Designing an antibody Fv against 5-carboxymethyl-2-hydroxymuconate isomerase

The site on this Paraglaciecola protein posed a problem of mixed chemistry. Its largely helical surface sets leucines and phenylalanines among acidic side chains and lysines, so a binder must cover nonpolar patches while accommodating charges of both signs. All structures and binding effects described here were computed, and none was measured.

Target sequence: MPHCIIEYSKTLENKLSIKELVSLVHGSVFASELFDESSIKTRAIEFTHYQTGLSDSPFIHITLKILQGRDHQQKKDLTKLVSDKVSEFLQPPVSLTIEVVDIEKVSYKKRVIE

Starting Fv: VH: QVQLVQSGAEVKKPGASVKVSCKASGYNFKYYDLNWVRQAPGQGLEWMGWIYAFLGKTNYAQKVQGRVTMTADTSTSTAYMDLRSLRSDDTAVYYCARSRVFIDSVYIRGLNVWGQGTTVTVSS VL: DIVMTQTPLSLSVTPGQPASISCKSSQSLVDSDGDTYLYWYLQKPGQPPQLLIYEVSKRASGVPDRFSGSGSGTDFTLKISRVEAEDVGIYYCMQNLQLPYTFGQGTKVEIK

Co-folded model of the target and the binder:
């Protein structure tokens, strides 16, 4: 159910392992105790063309798409946890932003093909 | 129920090393931080560092940097703190503690579950 | 490093009377999200520390409501409205805004 999407500046590949970043975000979302680990899907995509405010500082933006029904405090705490764990992994400068986006329950379908 | 159970007391001579273990149960060990905090006799609490078991990533307090190694074995849910080149002022109770967790749907950034402590005595 | 300073370092209290402990930080403990990362711990005799108060004023699960925290920025207070025998021990404030995590020196509370 949770789709965790990491958008990042390609230049960060010179400073950190993106595979480890994906694993860190995945594990952090699991550690929120809101989701079964098997339901969490985490991935990253690089951006070669970007602008960040008044500078060319690299960015990481994390979108946590979760089924609707969590309250505002649960969403805030989820972003706090992910931010805390990810930021300890990063070397400045980097712009880290995280948001939760509700998935509309009636238009979401999951099927596991075994 | 969440538990952290530590290894027994140790007596060491200056210059030796000590390795304290902390076995976790009741949660998925690999996705949480485990901290080490020590308390010298009659003194306050001093944070030594942490390990994120899943990636083996560590952060050490500057005061112990270069003398400490923190490791984790996810197959046994056990963390280890190895302190080398022991001095008499390393005599302390060493605690492991879990942090950055949800308890009753509330995010607790701080240390919330502690081991029972391990007394390490460094004497000639 | 953020220095945490507690006063008093020792407090002797008549049972049933209030107690108050001050904690000051060398810099603001307010994070960019507006929350304040000041925690209080109690270490009872012979036990590891246990969490009492998180984020200035929020009681941890199972903590009696005679414990209350207050403060902002750099100045914080823990109050016990009516001290009981089970409240004996050493109280620590702690910041977990940034590494290294740091504790106050501790305040020993005892019954006279």
């Amino acid at each position: 159910m949770p789709h965790c999407i990491i958008e990042y500046s390609k230049t960060l590949e010179n400073k950190l392992s993106i595979k480890e970043l994906v694993s860190l975000v995945h594990g952090s979302v699991f550690a929120s105790e809101l989701f079964d680990e098997s339901s969490i899907k985490t991935r990253a995509i690089e951006f070669t063309h970007y602008q960040t405010g008044l500078s060319d500082s690299p960015f990481i933006h994390i979108t946590l798409k979760i089924l609707q029904g969590r309250d505002h405090q649960q969403k805030k705490d989820l972003t706090k946890l992910v931010s805390d764990k990810v930021s300890e992994f990063l070397q400045p400068p980097v712009s880290l932003t995280i948001e939760v986006v509700d998935i509309e329950k009636v238009s979401y379908k999951k099927r596991v093909i075994e | 129920q969440v538990q952290l159970v530590q290894s027994g007391a140790e007596v060491k001579k200056p210059g030796a090393s000590v390795k304290v273990s902390c076995k976790a149960s009741g949660y998925n060990f690999k996705y949480y931080d485990l901290n080490w905090v020590r308390q010298a006799p009659g003194q306050g609490l001093e944070w030594m560092g942490w390990i994120y078991a899943f990636l083996g990533k560590t952060n050490y307090a500057q005061k112990v940097q270069g003398r400490v190694t923190m490791t984790a074995d996810t197959s046994t849910s056990t963390a280890y703190m190895d302190l080398r080149s022991l001095r008499s002022d390393d005599t302390a109770v060493y605690y492991c503690a879990r942090s950055r967790v949800f308890i009753d749907s509330v995010y607790i950034r701080g240390l919330n579950v502690w081991g029972q402590g391990t007394t390490v005595t460094v004497s000639s | 490093d953020i220095v945490m300073t507690q006063t008093p370092l020792s407090l002797s209290v008549t049972p049933g009377q209030p107690a108050s402990i001050s904690c000051k930080s060398s810099q603001s403990l307010v994070d960019s999200d507006g929350d304040t990362y000041l925690y209080w711990y109690l270490q009872k005799p012979g036990q590891p520390p246990q969490l009492l108060i998180y984020e200035v004023s929020k009681r941890a699960s199972g903590v009696p409501d005679r414990f209350s925290g207050s403060g902002s920025g750099t100045d914080f207070t823990l109050k016990i409205s009516r001290v009981e025998a089970e409240d004996v021990g050493i109280y620590y404030c702690m910041q977990n805004l940034q590494l290294p995590y740091t504790f106050g020196q501790g305040t020993k509370v005892e019954i006279k």

Numbering is sequential along each chain. Antibody residues are marked VH or VL, and unmarked residues belong to the target. Each candidate was made from, and compared with, the best design so far, called the reference.

1. Histidine in place of VH Tyr32 was predicted to be neutral. The CDR-H1 tyrosine had rested against Ala31 and hydrogen-bonded to Glu33, whereas the shorter histidine only grazed Ala31 and Lys85. That exchange apparently cost little, and the starting design remained the reference.

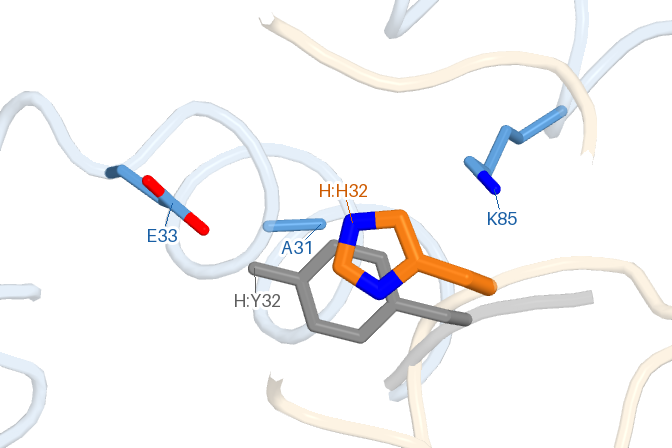
Histidine in place of VH Tyr32 near Ala31, Glu33 and Lys85, with the old side chain gray, the new one orange and target residues blue. Each close-up shows one of several predicted models, with close polar atoms joined by dashes; the description keeps to bonds found in a majority of the models.

2. With phenylalanine in place of VH Asn28, the modelled interaction was essentially unchanged. Both side chains lay against Phe30, so an aromatic partner for that ring offered no evident advantage. The mutation was not kept.

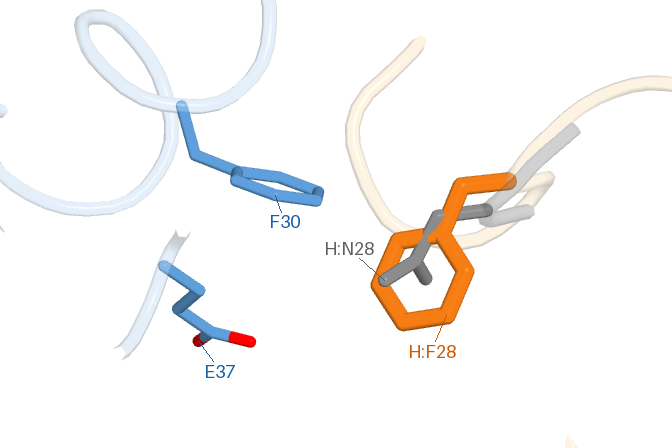
Phenylalanine in place of VH Asn28, with Phe30 and Glu37.

3. Threonine in place of VH Asn28 made the modelled interaction stronger. It too touched Phe30, but elsewhere VH Trp50 reached Phe89, and VH Arg100 shifted from the like-charged Lys85 toward Glu88, which VH Asp33 also approached. The compact, branched side chain may have seated the loop better, though its own contact did not explain the gain. This became the reference.

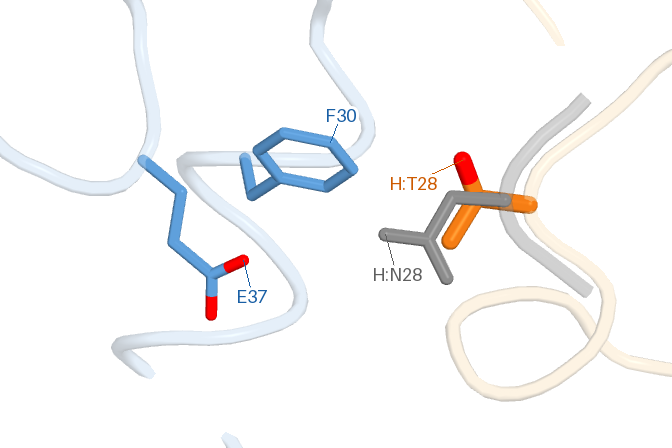
Threonine in place of VH Asn28, with Phe30 and Glu37.

4. Asparagine in place of VH Asp33 was predicted to be deleterious. The aspartate had formed a salt bridge with Lys85 while lying close to the like-charged Glu88, and the neutral amide hydrogen-bonded to both. In this background, losing the ion pair perhaps outweighed relieving the repulsion. The aspartate stayed.

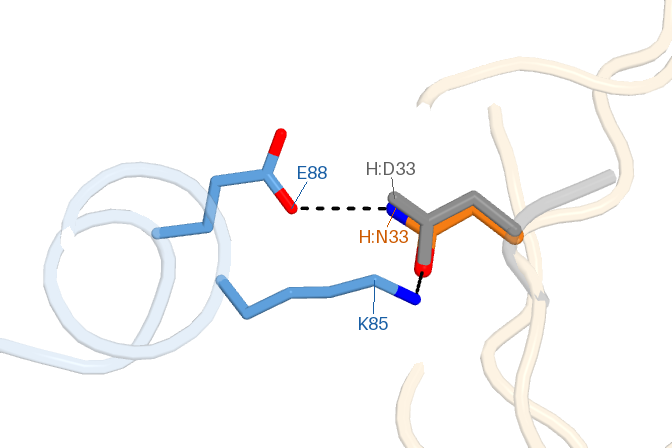
Asparagine in place of VH Asp33, with Lys85 and Glu88.

5. This candidate combined histidine in place of VH Tyr32, asparagine in place of VH Asp33, alanine in place of VH Val101 and methionine in place of VH Phe102, and the modelled interface improved. In CDR-H3, the flexible methionine kept the phenylalanine's contacts with Ser32 and Leu81 but traded Asp77 for Glu33, while VH position 101 made no lasting contact either way. The histidine rested on Ala31, and the asparagine again bonded to Lys85 and Glu88. Since those two mutations had not helped singly, the gain probably involved the CDR-H3 changes or the combination. All four entered the new reference.

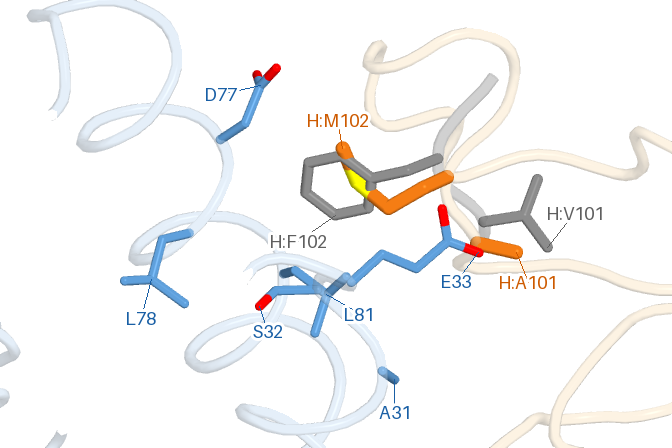
Methionine in place of VH Phe102 and alanine in place of VH Val101, with Ala31, Ser32, Glu33, Asp77, Leu78 and Leu81.

6. Lysine in place of VH Tyr31 left the modelled interaction much weaker. The tyrosine had covered Gly27 and Phe30 and hydrogen-bonded to Glu37. Lysine still touched Phe30 and made a salt bridge with Glu37, but it left Gly27, and the neighboring VH Thr28 and VH His32 lost their contacts. A charge seemed a poor substitute for a flat ring over the helix surface that glycine leaves open. The reference stood.

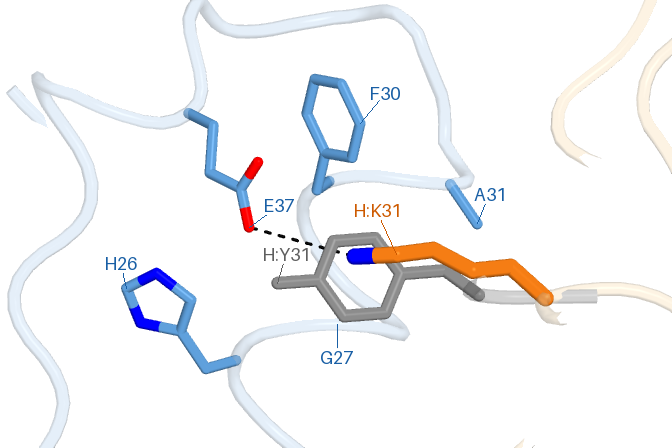
Lysine in place of VH Tyr31, with His26, Gly27, Phe30, Ala31 and Glu37.

7. With leucine in place of VH Tyr52, asparagine in place of VH Tyr107 and phenylalanine in place of VH Arg109, the modelled interface deteriorated sharply. The Fv could not be placed reliably, so its new contacts were unknown. Previously, VH Tyr52 had covered Leu24 and Phe89, VH Tyr107 had spanned Asp77, Lys80, Leu81 and Asp84, and VH Arg109 had paired with Asp84. Replacing them together plausibly removed too much support, and the candidate was dropped.

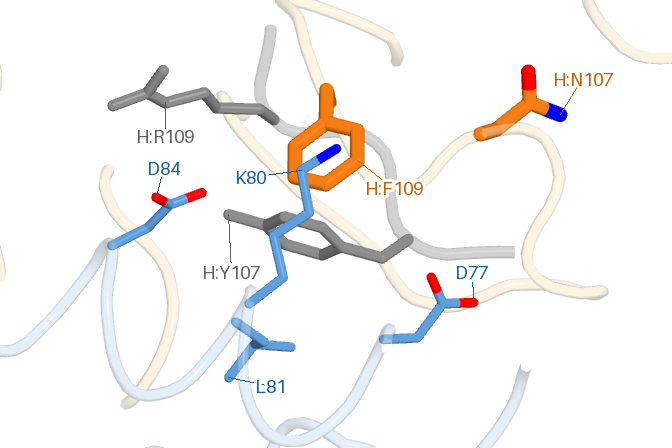
Asparagine in place of VH Tyr107 and phenylalanine in place of VH Arg109, laid onto the reference pose, with Asp77, Lys80, Leu81 and Asp84.

8. Aspartate in place of VH Phe54, glycine in place of VH Arg100 and aspartate in place of VL Tyr37 were together predicted to be beneficial. Each actually gave up contact: VH position 54 now only brushed Ser23, the arginine's salt bridges with Asp84 and Glu88 vanished, and VL position 37 left Lys80. However, VL Asp31 and VL Asp33 in CDR-L1 now paired with Lys80, which VL Glu55 released, and VH Leu55 reached Leu24. Removing bulk may have let the loops settle more favorably, though no single mutation could be credited. This candidate became the reference.

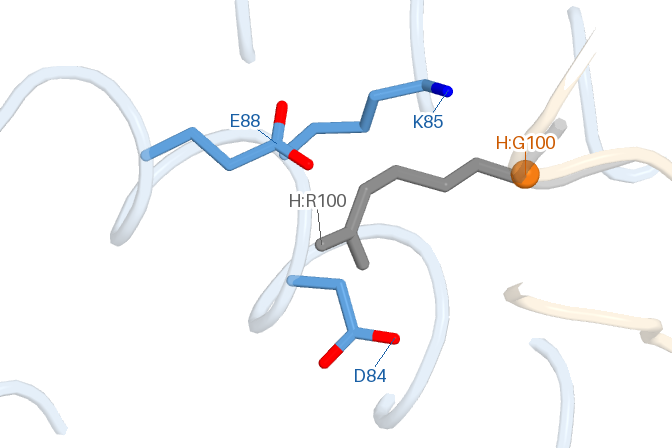
Glycine in place of VH Arg100, with Asp84, Lys85 and Glu88.

9. The modelled interaction got far weaker with phenylalanine in place of VH Tyr31, arginine in place of VH Lys57, asparagine in place of VH Tyr107 and phenylalanine in place of VL Asp33. VH Phe31 still covered Gly27 and Phe30 but had no hydroxyl for Glu37, and VH Asn107 lost Asp84 and Lys80. VL Phe33 touched Thr79, Lys80 and Ser83 at the expense of a salt bridge, while VH Arg57 preserved the lysine's contacts. Several losses could have contributed, and nothing was retained.

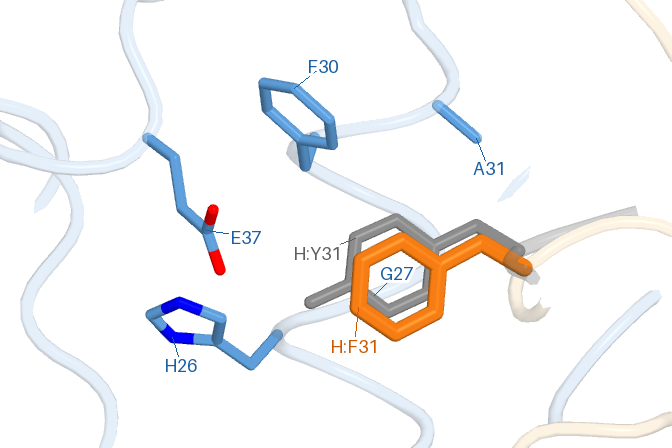
Phenylalanine in place of VH Tyr31, with His26, Gly27, Phe30, Ala31 and Glu37.

10. Serine in place of VH Tyr31, asparagine in place of VH Leu55, alanine in place of VH Ser105 and tryptophan in place of VH Tyr107 were predicted to be severely deleterious as a set. No dependable binding geometry emerged. VH Ser105 had only skimmed Asp77, so the likelier causes were replacing the two extensively engaged tyrosines and putting a polar amide where leucine had met Leu24. The reference was unchanged.

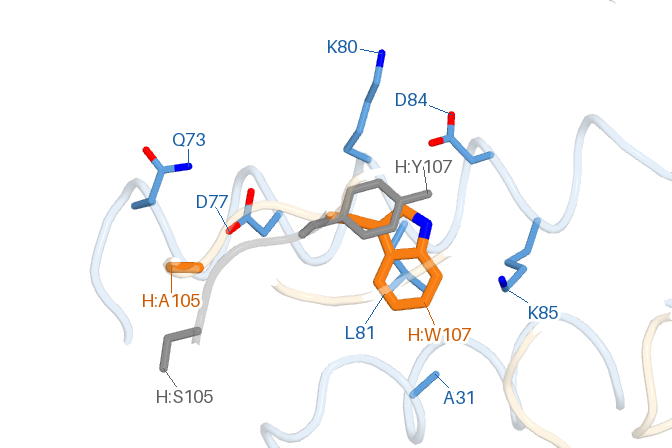
Tryptophan in place of VH Tyr107 and alanine in place of VH Ser105, laid onto the reference pose, with Ala31, Gln73, Asp77, Lys80, Leu81, Asp84 and Lys85.

11. Isoleucine in place of VH Tyr107 caused the modelled interface to deteriorate markedly. It retained Asp77 and Leu81 but lost Lys80 and the hydrogen bond to Asp84, while VH Met102 slipped off Leu81. Hydrophobicity alone seemed insufficient where tyrosine had supplied both a broad face and a polar tip. The tyrosine was kept.

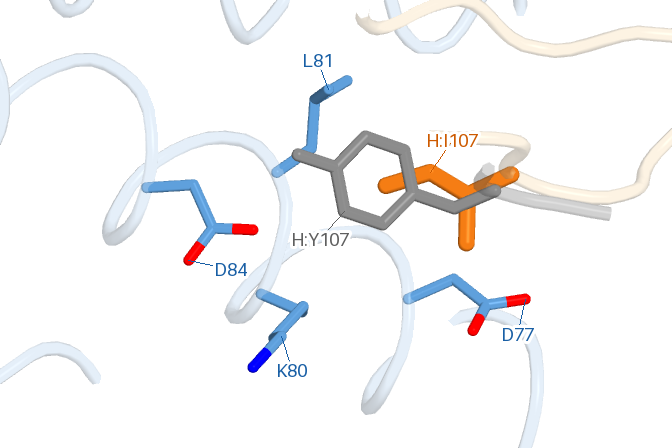
Isoleucine in place of VH Tyr107, with Asp77, Lys80, Leu81 and Asp84.

12. Threonine in place of VH Tyr31 was predicted to be strongly deleterious. Only the contact with Gly27 survived. Threonine has a hydroxyl too, but presumably lacked the length to deliver it to Glu37 or to cover Phe30. It was not adopted.

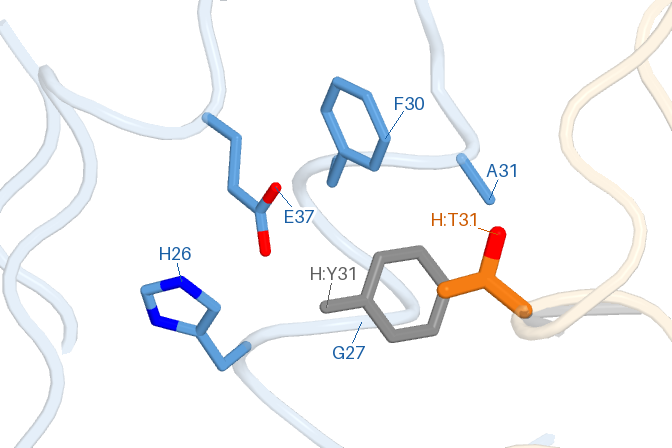
Threonine in place of VH Tyr31, with His26, Gly27, Phe30, Ala31 and Glu37.

13. With glycine in place of VH Asn33, arginine in place of VH Tyr52 and isoleucine in place of VH Val106, the modelled interaction got weaker. Glycine surrendered the hydrogen bond to Glu88. Arginine paired with that glutamate, but left Leu24 and Phe89 and approached the positive Lys85. The isoleucine remained peripheral, and VH Tyr31 lost Glu37. The new ion pair apparently could not offset these changes, so the reference held.

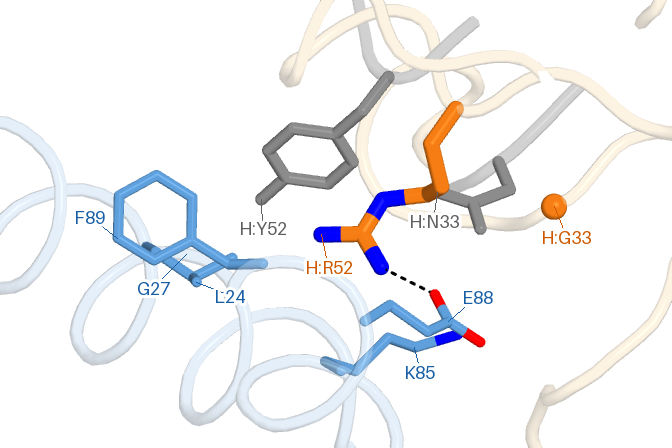
Arginine in place of VH Tyr52 and glycine in place of VH Asn33, with Leu24, Gly27, Lys85, Glu88 and Phe89.

14. Aspartate in place of VH Tyr52 made the modelled interaction substantially weaker. It gained a salt bridge with Lys85 but abandoned Leu24 and Phe89, and VH Lys57 lost its pairing with Glu20. This suggested that covering the nonpolar patch mattered more at this CDR-H2 position than matching a nearby charge. The mutation was discarded.

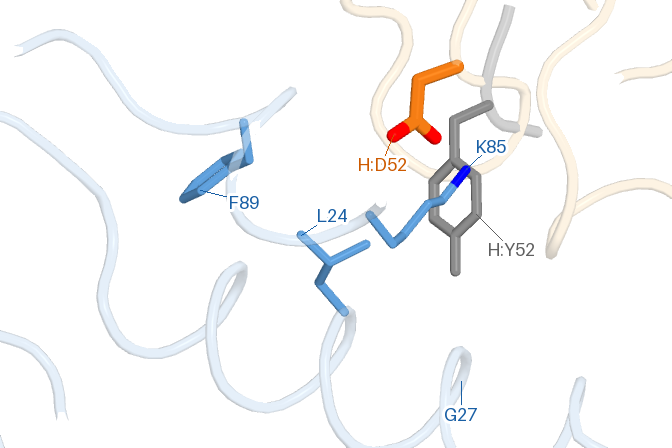
Aspartate in place of VH Tyr52, with Leu24, Gly27, Lys85 and Phe89.

15. A candidate with arginine in place of VH Tyr31, phenylalanine in place of VH Leu55 and arginine in place of VH Ser99 was predicted to be highly deleterious. The arginines formed salt bridges with Glu37 and Glu88, respectively, and the phenylalanine added Ser23 and Phe89 to the leucine's contacts. Yet VH position 31 no longer covered Phe30. Given the single mutations there, losing the tyrosine was a plausible cause. None was carried forward.

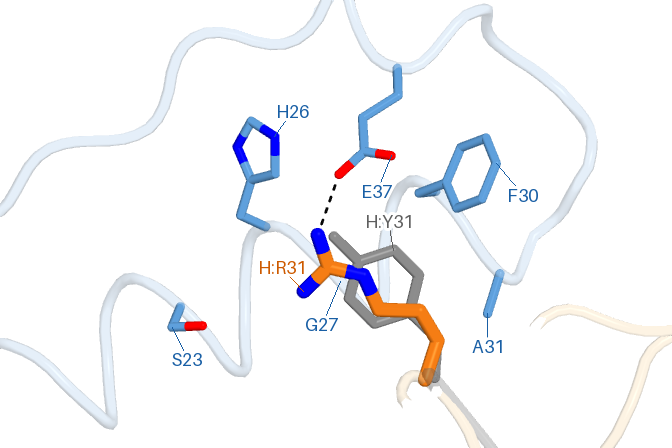
Arginine in place of VH Tyr31, with Ser23, His26, Gly27, Phe30, Ala31 and Glu37.

16. With tyrosine in place of VH His32, arginine in place of VH Tyr52 and aspartate in place of VH Ser105, the modelled interface deteriorated greatly. VH positions 32 and 105 kept their contacts, although the aspartate brought negative charge near Asp77. The arginine again exchanged Leu24 and Phe89 for Glu88, and VH Lys57 parted from Glu20. The resemblance to candidate 14 pointed toward VH position 52, and the reference was retained.

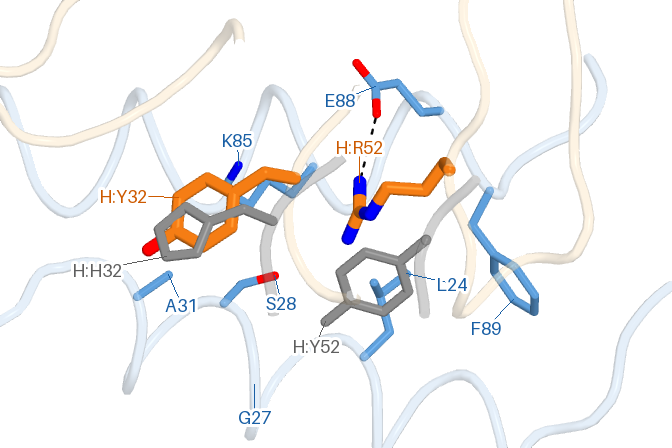
Arginine in place of VH Tyr52 and tyrosine in place of VH His32, with Leu24, Gly27, Ser28, Ala31, Lys85, Glu88 and Phe89.

17. Asparagine in place of VH Thr28, tyrosine in place of VH His32, aspartate in place of VH Asn33 and phenylalanine in place of VH Asp54 together made the modelled interaction weaker. These starting residues restored contact with Ser23 and the salt bridge to Lys85, and added a hydrogen bond to the Ala31 backbone. They also returned a negative charge beside Glu88 and undid the mutation from candidate 3, either of which might have contributed. The reversions were not kept.

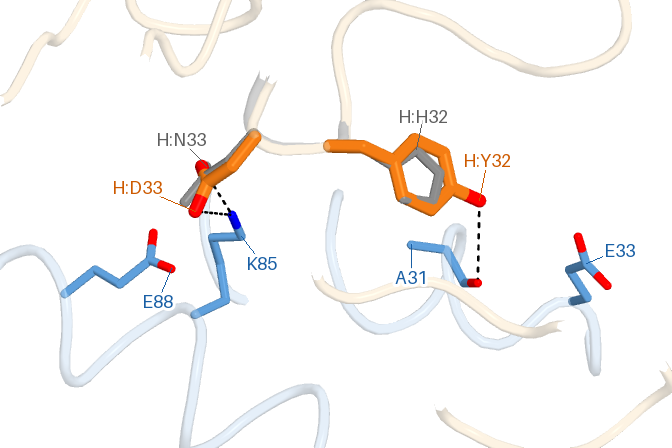
Aspartate in place of VH Asn33 and tyrosine in place of VH His32, with Ala31, Glu33, Lys85 and Glu88.

The best design overall was candidate 8, carrying VH Thr28, His32, Asn33, Asp54, Gly100, Ala101 and Met102, together with VL Asp37. Its modelled interaction was far stronger than that of the starting Fv, and its interface was predicted with confidence.

Final Fv: VH: QVQLVQSGAEVKKPGASVKVSCKASGYTFKYHNLNWVRQAPGQGLEWMGWIYADLGKTNYAQKVQGRVTMTADTSTSTAYMDLRSLRSDDTAVYYCARSGAMIDSVYIRGLNVWGQGTTVTVSS VL: DIVMTQTPLSLSVTPGQPASISCKSSQSLVDSDGDTDLYWYLQKPGQPPQLLIYEVSKRASGVPDRFSGSGSGTDFTLKISRVEAEDVGIYYCMQNLQLPYTFGQGTKVEIK

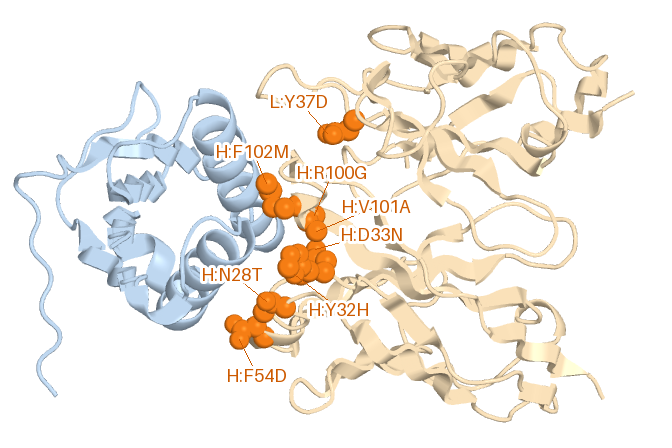
The final complex, with the target pale blue, the Fv pale orange and side chains that differ from the start as orange spheres.

The predictions favored an interface carried by tyrosines: VH Tyr31 covering Gly27 and Phe30 while bonding to Glu37, VH Tyr52 covering Leu24 and Phe89, and VH Tyr107 lying across Lys80 and Leu81 while bonding to Asp84. Around them, threonine was preferred at VH position 28. With less direct evidence, the models also favored methionine at VH position 102 against Leu81, a neutral amide at VH position 33 beside Glu88 once its neighbors had changed, and glycine at VH position 100. Complementary charges completed the site, with VH Lys57 facing Glu20, VH Arg109 facing Asp84, and VL Asp31, Asp33 and Asp35 gathered around Lys80. Above all, the predictions argued against trading those tyrosines for smaller or charged side chains, even when the exchange offered a new salt bridge.